Side-chain replacements in a minibinder for restriction endonuclease subunit R

The target is restriction endonuclease subunit R from the FCB group, possibly a single domain of it.

Target sequence: MGQDIHPKLNLPVSDFAVRKRDSKDEIFDTIRNQWLVLTPEEWVRQHMVRYLIDHLGYPAGLTAIEKGFDLNGIPYRADIVTYDHSGSALLAVECKAPGIRINQKTFDQIGQYNKVIRAHHLAVTNGLTHYCVSIGKRGQWAQADTIPAFAKHEESEGK

Starting binder sequence: GRSKEERGFIILMFIMMIYGMGESKREAVAKGLMFVIKQKTGDNDLSYDIAKKIAEKASDEDIDKTFELAYKEKLEELHEFLEEMDKKYNQ

Co-folded model of the target and the binder:
């Protein structure tokens, strides 16, 4: 039975601000400072944002949510992009609702988006299953078991 | 560990992300092969070197078959086919 409450995810629980308005659940986005309709995908996105900031140390001021990009004349909004202090993209995360199966189209899509984002790490999540890849300085690709903490990016900068 | 289906999904991820970024089909296949070869070598750089050589030697038919399996999400078959490519071209 699909419940109206949003499912427990394979991500840490945070002190989310949730309210009911006009018979819809809403969640407060602390980065964009606004209330949003709490869809299943938004539930995943907000969990991932809080995970990056509160557990992995990504600075809130260097994290963009639903940031607009132009993909060869077609507008695109990236779910989450993080940046280093120089303004270079570190990580791009694509968020899907928990009921959505991650498939080959998902990976093709984030690859196309990264032509313009140019992040060094790409992640895809539906809140239950998470995938991460990293792009080495010499162009080599590696599957990462987890999204790296922000401090790990700073360590690799000087090495 | 990972099942053959789970490994096939990771291979699919590498192939589709690399191809989606605009790299050649052979480079995308090399990245998928790297995952298979790493299971034996445990070394990213060595595995990539071997994978590139295999992908360069591979026939167009084998490259096209790899993508056919990836698009159809034949995950176990994809993993097995890349294992066969490793045997066939890593001589």
């Amino acid at each position: 039975m699909g419940q109206d409450i949003h499912p427990k995810l394979n991500l840490p629980v945070s002190d989310f601000a949730v309210r009911k308005r006009d018979s819809k659940d809403e969640i407060f986005d602390t980065i964009r400072n606004q209330w949003l309709v709490l869809t299943p995908e938004e539930w995943v996105r907000q969990h991932m944002v809080r995970y990056l900031i509160d557990h992995l140390g990504y600075p809130a001021g260097l994290t963009a949510i639903e940031k607009g990009f132009d993909l060869n004349g077609i507008p695109y909004r990236a779910d989450i992009v993080t940046y280093d202090h120089s303004g270079s993209a570190l990580l791009a995360v694509e968020c899907k609702a928990p009921g959505i199966r991650i498939n080959q189209k998902t990976f093709d899509q984030i690859g196309q988006y990264n032509k313009v984002i140019r992040a060094h790490h790409l992640a895809v999540t539906n809140g239950l299953t998470h995938y991460c890849v990293s792009i080495g300085k010499r162009g080599q690709w590696a599957q990462a078991d987890t999204i790296p903490a922000f401090a790990k990016h700073e360590e690799s900068e000087g090495k | 560990g990972r099942s053959k289906e789970e490994r096939g999904f990771i291979i699919l991820m590498f192939i589709m992300m690399i191809y989606g970024m605009g790299e050649s089909k052979r480079e995308a296949v090399a990245k998928g092969l790297m995952f298979v070869i790493k299971q034996k070598t445990g070394d990213n750089d060595l595995s990539y070197d071997i994978a590139k050589k295999i992908a360069e030697k591979a026939s167009d038919e084998d490259i096209d078959k790899t993508f056919e399996l990836a698009y159809k999400e034949k995950l176990e078959e994809l993993h097995e086919f890349l294992e066969e490519m490793d045997k066939k071209y890593n001589q």

All structures and binding effects described here are computed predictions, not laboratory measurements.

What does G22L/N44D do to the starting binder? The mutant ranks worse, so the start remains the reference, the best design so far. The binder's loop residue Gly22 only brushes target Lys115, as its Asn44 in helix 3 brushes target Ala142. The mutant cannot be placed reliably on the target, and those faint contacts do not reveal which replacement is responsible.

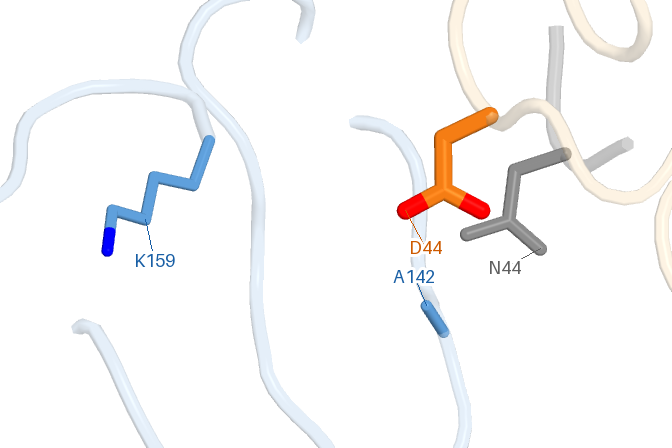
N44D near target Ala142 and Lys159, with the old side chain in gray, the new one in orange and target residues in blue. Only one of the repeated predictions is pictured each time, with dashes for its possible hydrogen bonds; the discussion ignores those that don't recur across predictions.

How does L12E fare in helix 1? It ranks worse than the reference. Binder Leu12 rests against target Gln104, while the glutamate version has no dependable predicted placement. A charge may be costly where a nonpolar side chain was partly shielded from water.

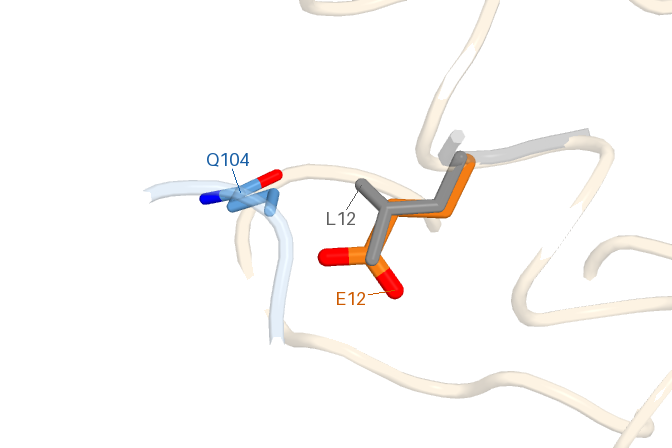
L12E beside target Gln104.

What about M17I/M34Q? This mutant ranks far better and becomes the reference. In helix 1, Ile17 meets the same target residues as methionine did: Phe107, Ile110 and Val133. In helix 2, Met34 grazed target Trp141, and Gln34 grazes both it and Gly139. Elsewhere, binder Glu73 gains contact with target Asn103, while binder Asp45 loses its salt bridge to target Arg138. The stiffer, branched isoleucine may fit the hydrophobic patch more neatly, but the replacements come together and neither can take the credit alone.

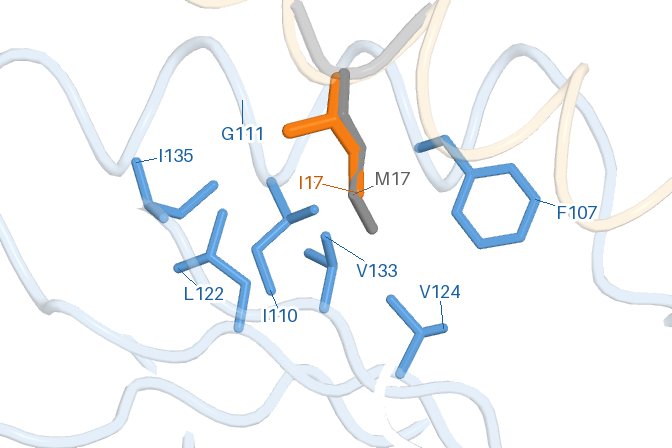
M17I among target residues including Phe107, Ile110 and Val133.

Where does D45H/E73S land? It ranks far worse. Binder Asp45, in helix 3, hydrogen bonds to target Gln140, which histidine hardly reaches. The binder's loop residue Glu73 forms a salt bridge with target Arg101, lies against Asn103 and Gln104, and hydrogen bonds to the Gln104 backbone. Serine offers only a hydrogen bond to Gln104. The backbone hydrogen bond between binder Gly20 and target Gln112 also disappears, so several losses could contribute.

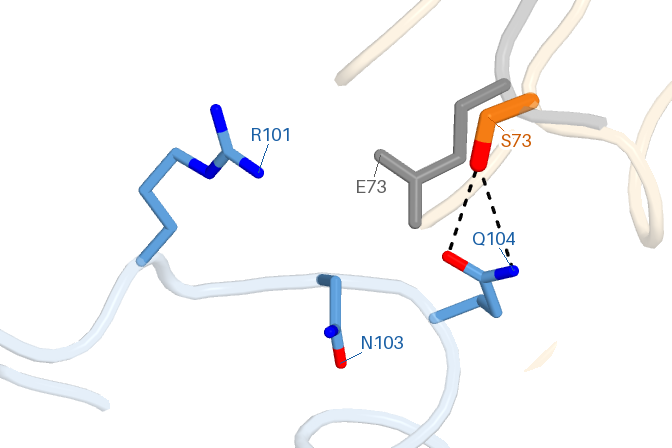
E73S with target Arg101, Asn103 and Gln104.

What happens with I17F? The result ranks far worse than the reference. Binder Ile17 nestles against target Phe107, Ile110 and Val133, but with phenylalanine no convincing complex emerges. Since methionine and isoleucine are both accommodated, the rigid ring is probably too bulky for this spot.

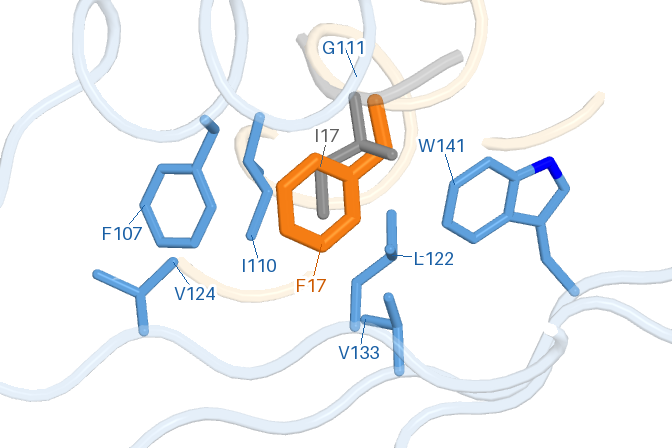
I17F among target residues including Phe107, Ile110, Val133 and Trp141.

Does E83K change anything? It ranks about the same and is not carried forward. Neither glutamate nor lysine at this helix 5 position keeps a lasting contact with the target, which likely explains why reversing the charge matters so little.

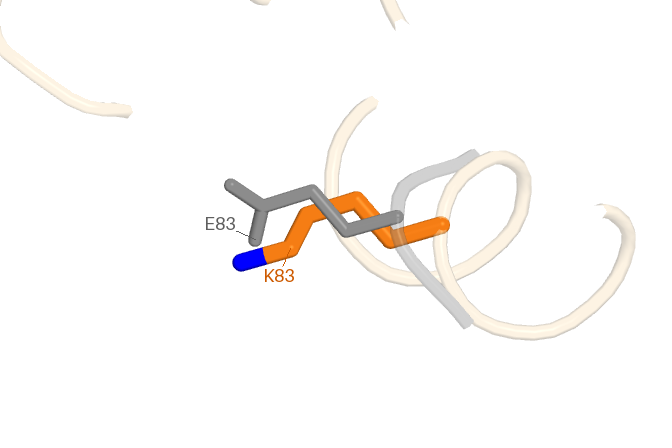
E83K, with no target residue near enough to draw.

How does the binder respond to M16Q? This mutant ranks far worse. Binder Met16, in helix 1, lies across target Gln104, Phe107 and Asp108, and the glutamine mutant's position is uncertain. The side chains are similar in length, so the likely problem is a polar amide replacing a nonpolar surface beside the target's ring.

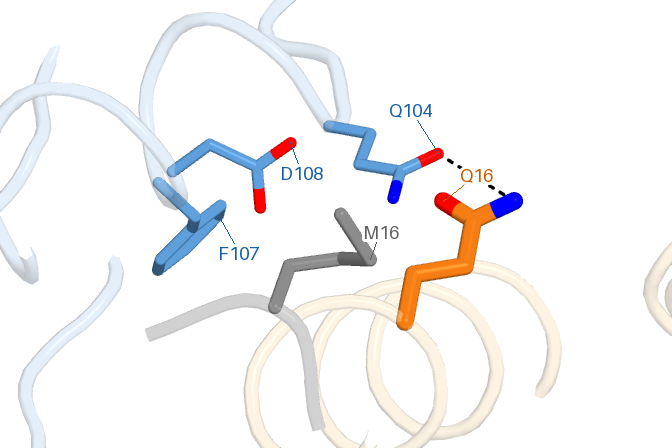
M16Q with target Gln104, Phe107 and Asp108.

What comes of F9I/M21D, both in helix 1? The pair ranks far worse. Binder Phe9 touches target Ile102, Phe107 and Tyr131, and isoleucine gives up Ile102. Binder Met21 touches target Gly111, Ile135 and Trp141, and aspartate keeps only Trp141. Other contacts rearrange, with binder Glu73 no longer resting against target Gln104. A carboxylate in nonpolar surroundings is a plausible cause, although this mutant does not isolate it.

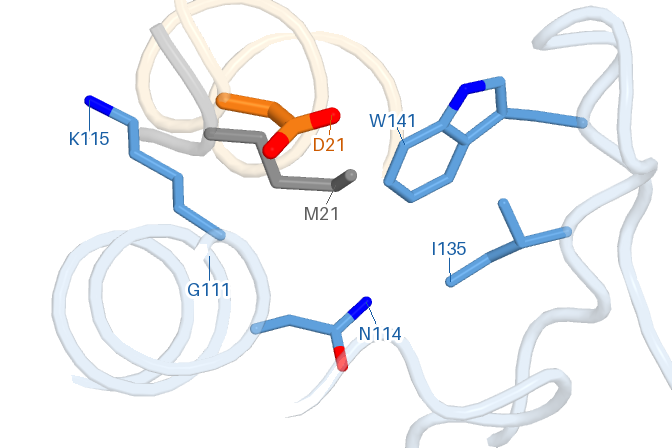
M21D near target residues including Gly111, Ile135 and Trp141.

And E73T on its own? It ranks far worse than the reference. Threonine hydrogen bonds to target Gln104 but loses the salt bridge to Arg101 and the close fit against Asn103 and Gln104. A new hydrogen bond from the backbone of binder Tyr71 to target Gln104 does not make up the difference. Glutamate's reach and charge appear to matter, consistent with the earlier serine mutant.

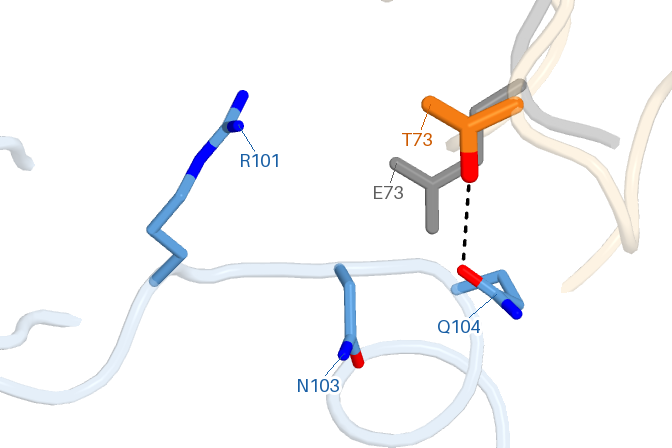
E73T with target Arg101, Asn103 and Gln104.

What is the effect of F9M? The mutant ranks better, and Met9 joins the reference. It keeps target Phe107 and Tyr131 while letting go of Ile102, and binder Leu12 now reaches target Phe107 too. A flexible chain may help the helix settle. Isoleucine showed these same contacts in F9I/M21D, however, so contacts alone do not establish why methionine helps.

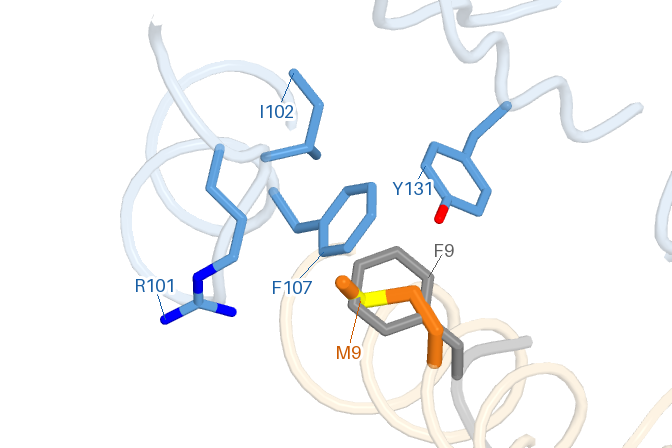
F9M with target Arg101, Ile102, Phe107 and Tyr131.

How does M21R/Y71F compare? It ranks worse. Binder Arg21 retains methionine's contacts with target Gly111 and Trp141, but loses Asn114 and brings a positive charge close to target Arg118. In helix 4, binder residue 71 only skims target Gln104 as either tyrosine or phenylalanine. Charge repulsion is a reasonable suspect, though Y71F cannot be excluded.

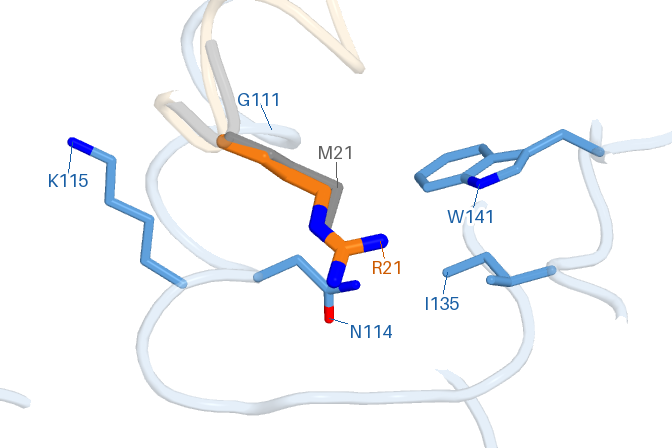
M21R near target residues including Gly111, Asn114 and Trp141.

What does N44L bring? It leaves the design ranking far worse. In the current reference, binder Asn44 hydrogen bonds to the backbone of target Trp141. Leucine's side chain cannot do that and merely brushes target Gln140 and Ala142. The binder shifts, and its Met13 loses contact with target Cys132, suggesting that asparagine helps position this version.

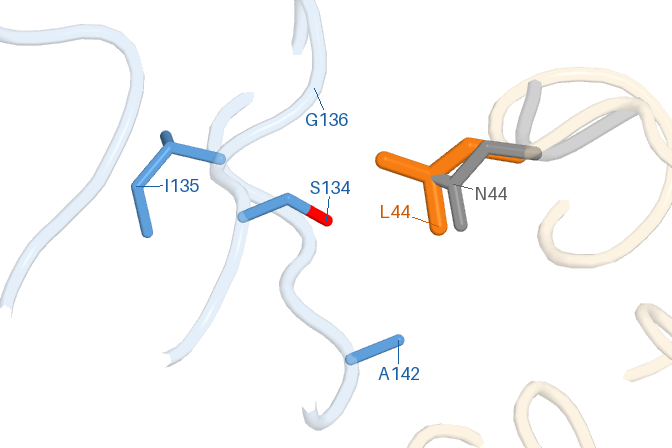
N44L near target Ser134, Ile135, Gly136 and Ala142, with the old binder laid onto the new pose.

Where does L12K/E73A stand? The combination ranks far worse. In the reference, binder Leu12 sits against target Gln104 and Phe107, while binder Glu73 engages target Arg101, Asn103 and Gln104. The mutant yields no trustworthy arrangement. Lysine adds charge at a nonpolar contact and alanine cannot form a salt bridge, so either or both could be responsible.

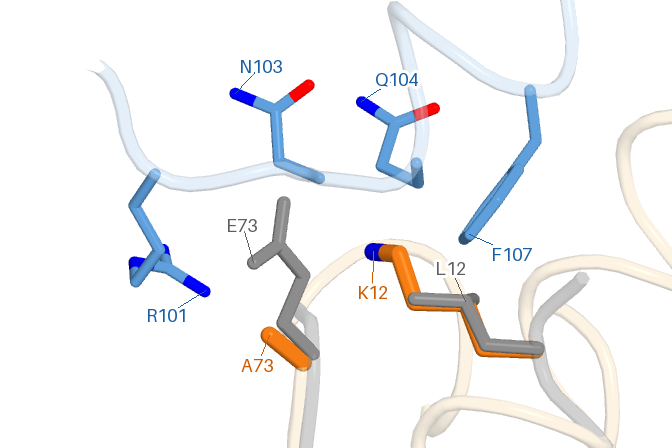
L12K/E73A laid onto the earlier design's pose, with target Arg101, Asn103, Gln104 and Phe107.

What about L12S alone? This mutant also ranks far worse. Its placement is unresolved, but serine is probably too small and polar to replace leucine against target Gln104 and Phe107. Taken with the glutamate and lysine mutants, this points to a need for nonpolar bulk, beyond simply avoiding charge.

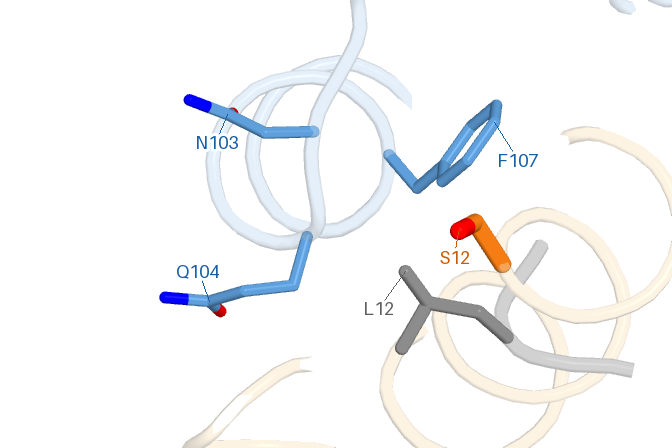
L12S laid onto the earlier design's pose, with target Asn103, Gln104 and Phe107.

How does F14L in helix 1 turn out? It ranks better and becomes the reference. Binder Phe14 touches target Val133, Trp141, Ala142 and Gln143, while leucine keeps just Ala142 and Gln143. Binder Ile17 trades contact with target Trp141 for Val133, and binder Lys31 takes over from Asn44 in hydrogen bonding to the target's Trp141 backbone. Binder Asp45 comes against target Arg138, and binder Arg2 loses a hydrogen bond to target Gln143. The smaller side chain may give its neighbours room to fit more comfortably.

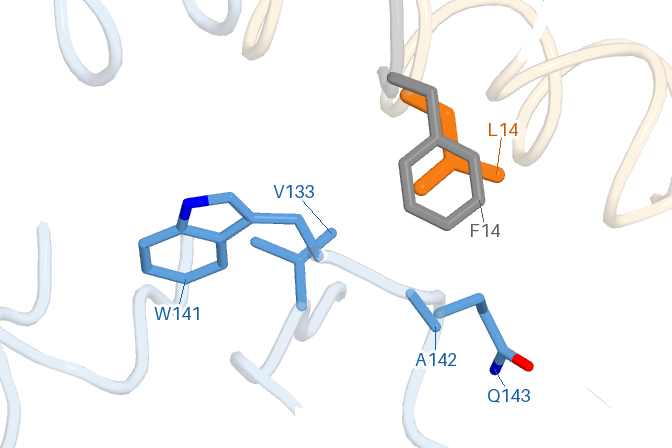
F14L with target Val133, Trp141, Ala142 and Gln143.

The best design overall carries F9M/F14L/M17I/M34Q. It ranks far better than the start, and its interface is predicted with confidence.

Final binder sequence: GRSKEERGMIILMLIMIIYGMGESKREAVAKGLQFVIKQKTGDNDLSYDIAKKIAEKASDEDIDKTFELAYKEKLEELHEFLEEMDKKYNQ

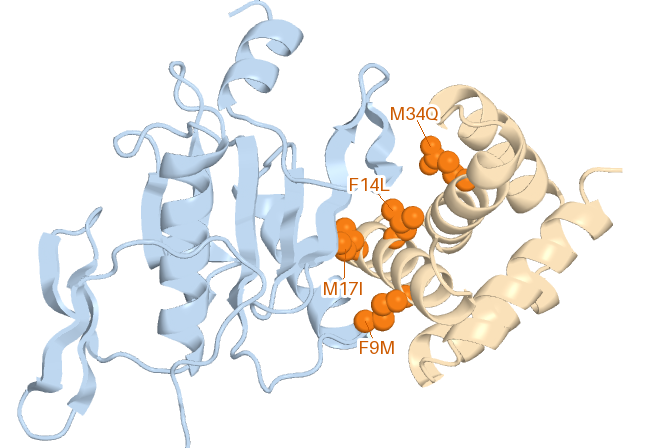
The final complex, with the target in pale blue, the binder in pale orange and side chains that differ from the start as orange spheres.

The predictions favor a nonpolar face on binder helix 1, laid over target Phe107, Ile110, Tyr131, Val133 and Trp141. Binder Met9, Leu12, Met13, Met16 and Ile17 surround target Phe107, with Met9 also reaching target Ile102 in the final model. Binder Leu14 covers target Ala142 and Gln143, while binder Ile18 and Met21 meet target Trp141. Methionine, leucine and isoleucine outrank phenylalanine at binder positions 9, 14 and 17, respectively.

Around that face, the predictions favor a long acidic side chain at binder position 73, paired with target Arg101, and asparagine over leucine at position 44. The final model also has salt bridges from binder Asp45 and Asp49 to target Arg138, and from binder Arg2 to target Asp145, though their separate value is untested. For predicted binding, the binder changes to avoid are polar side chains at 12 and 16, an aromatic ring at 17, a short neutral residue at 73 and, less certainly, a charge at 21.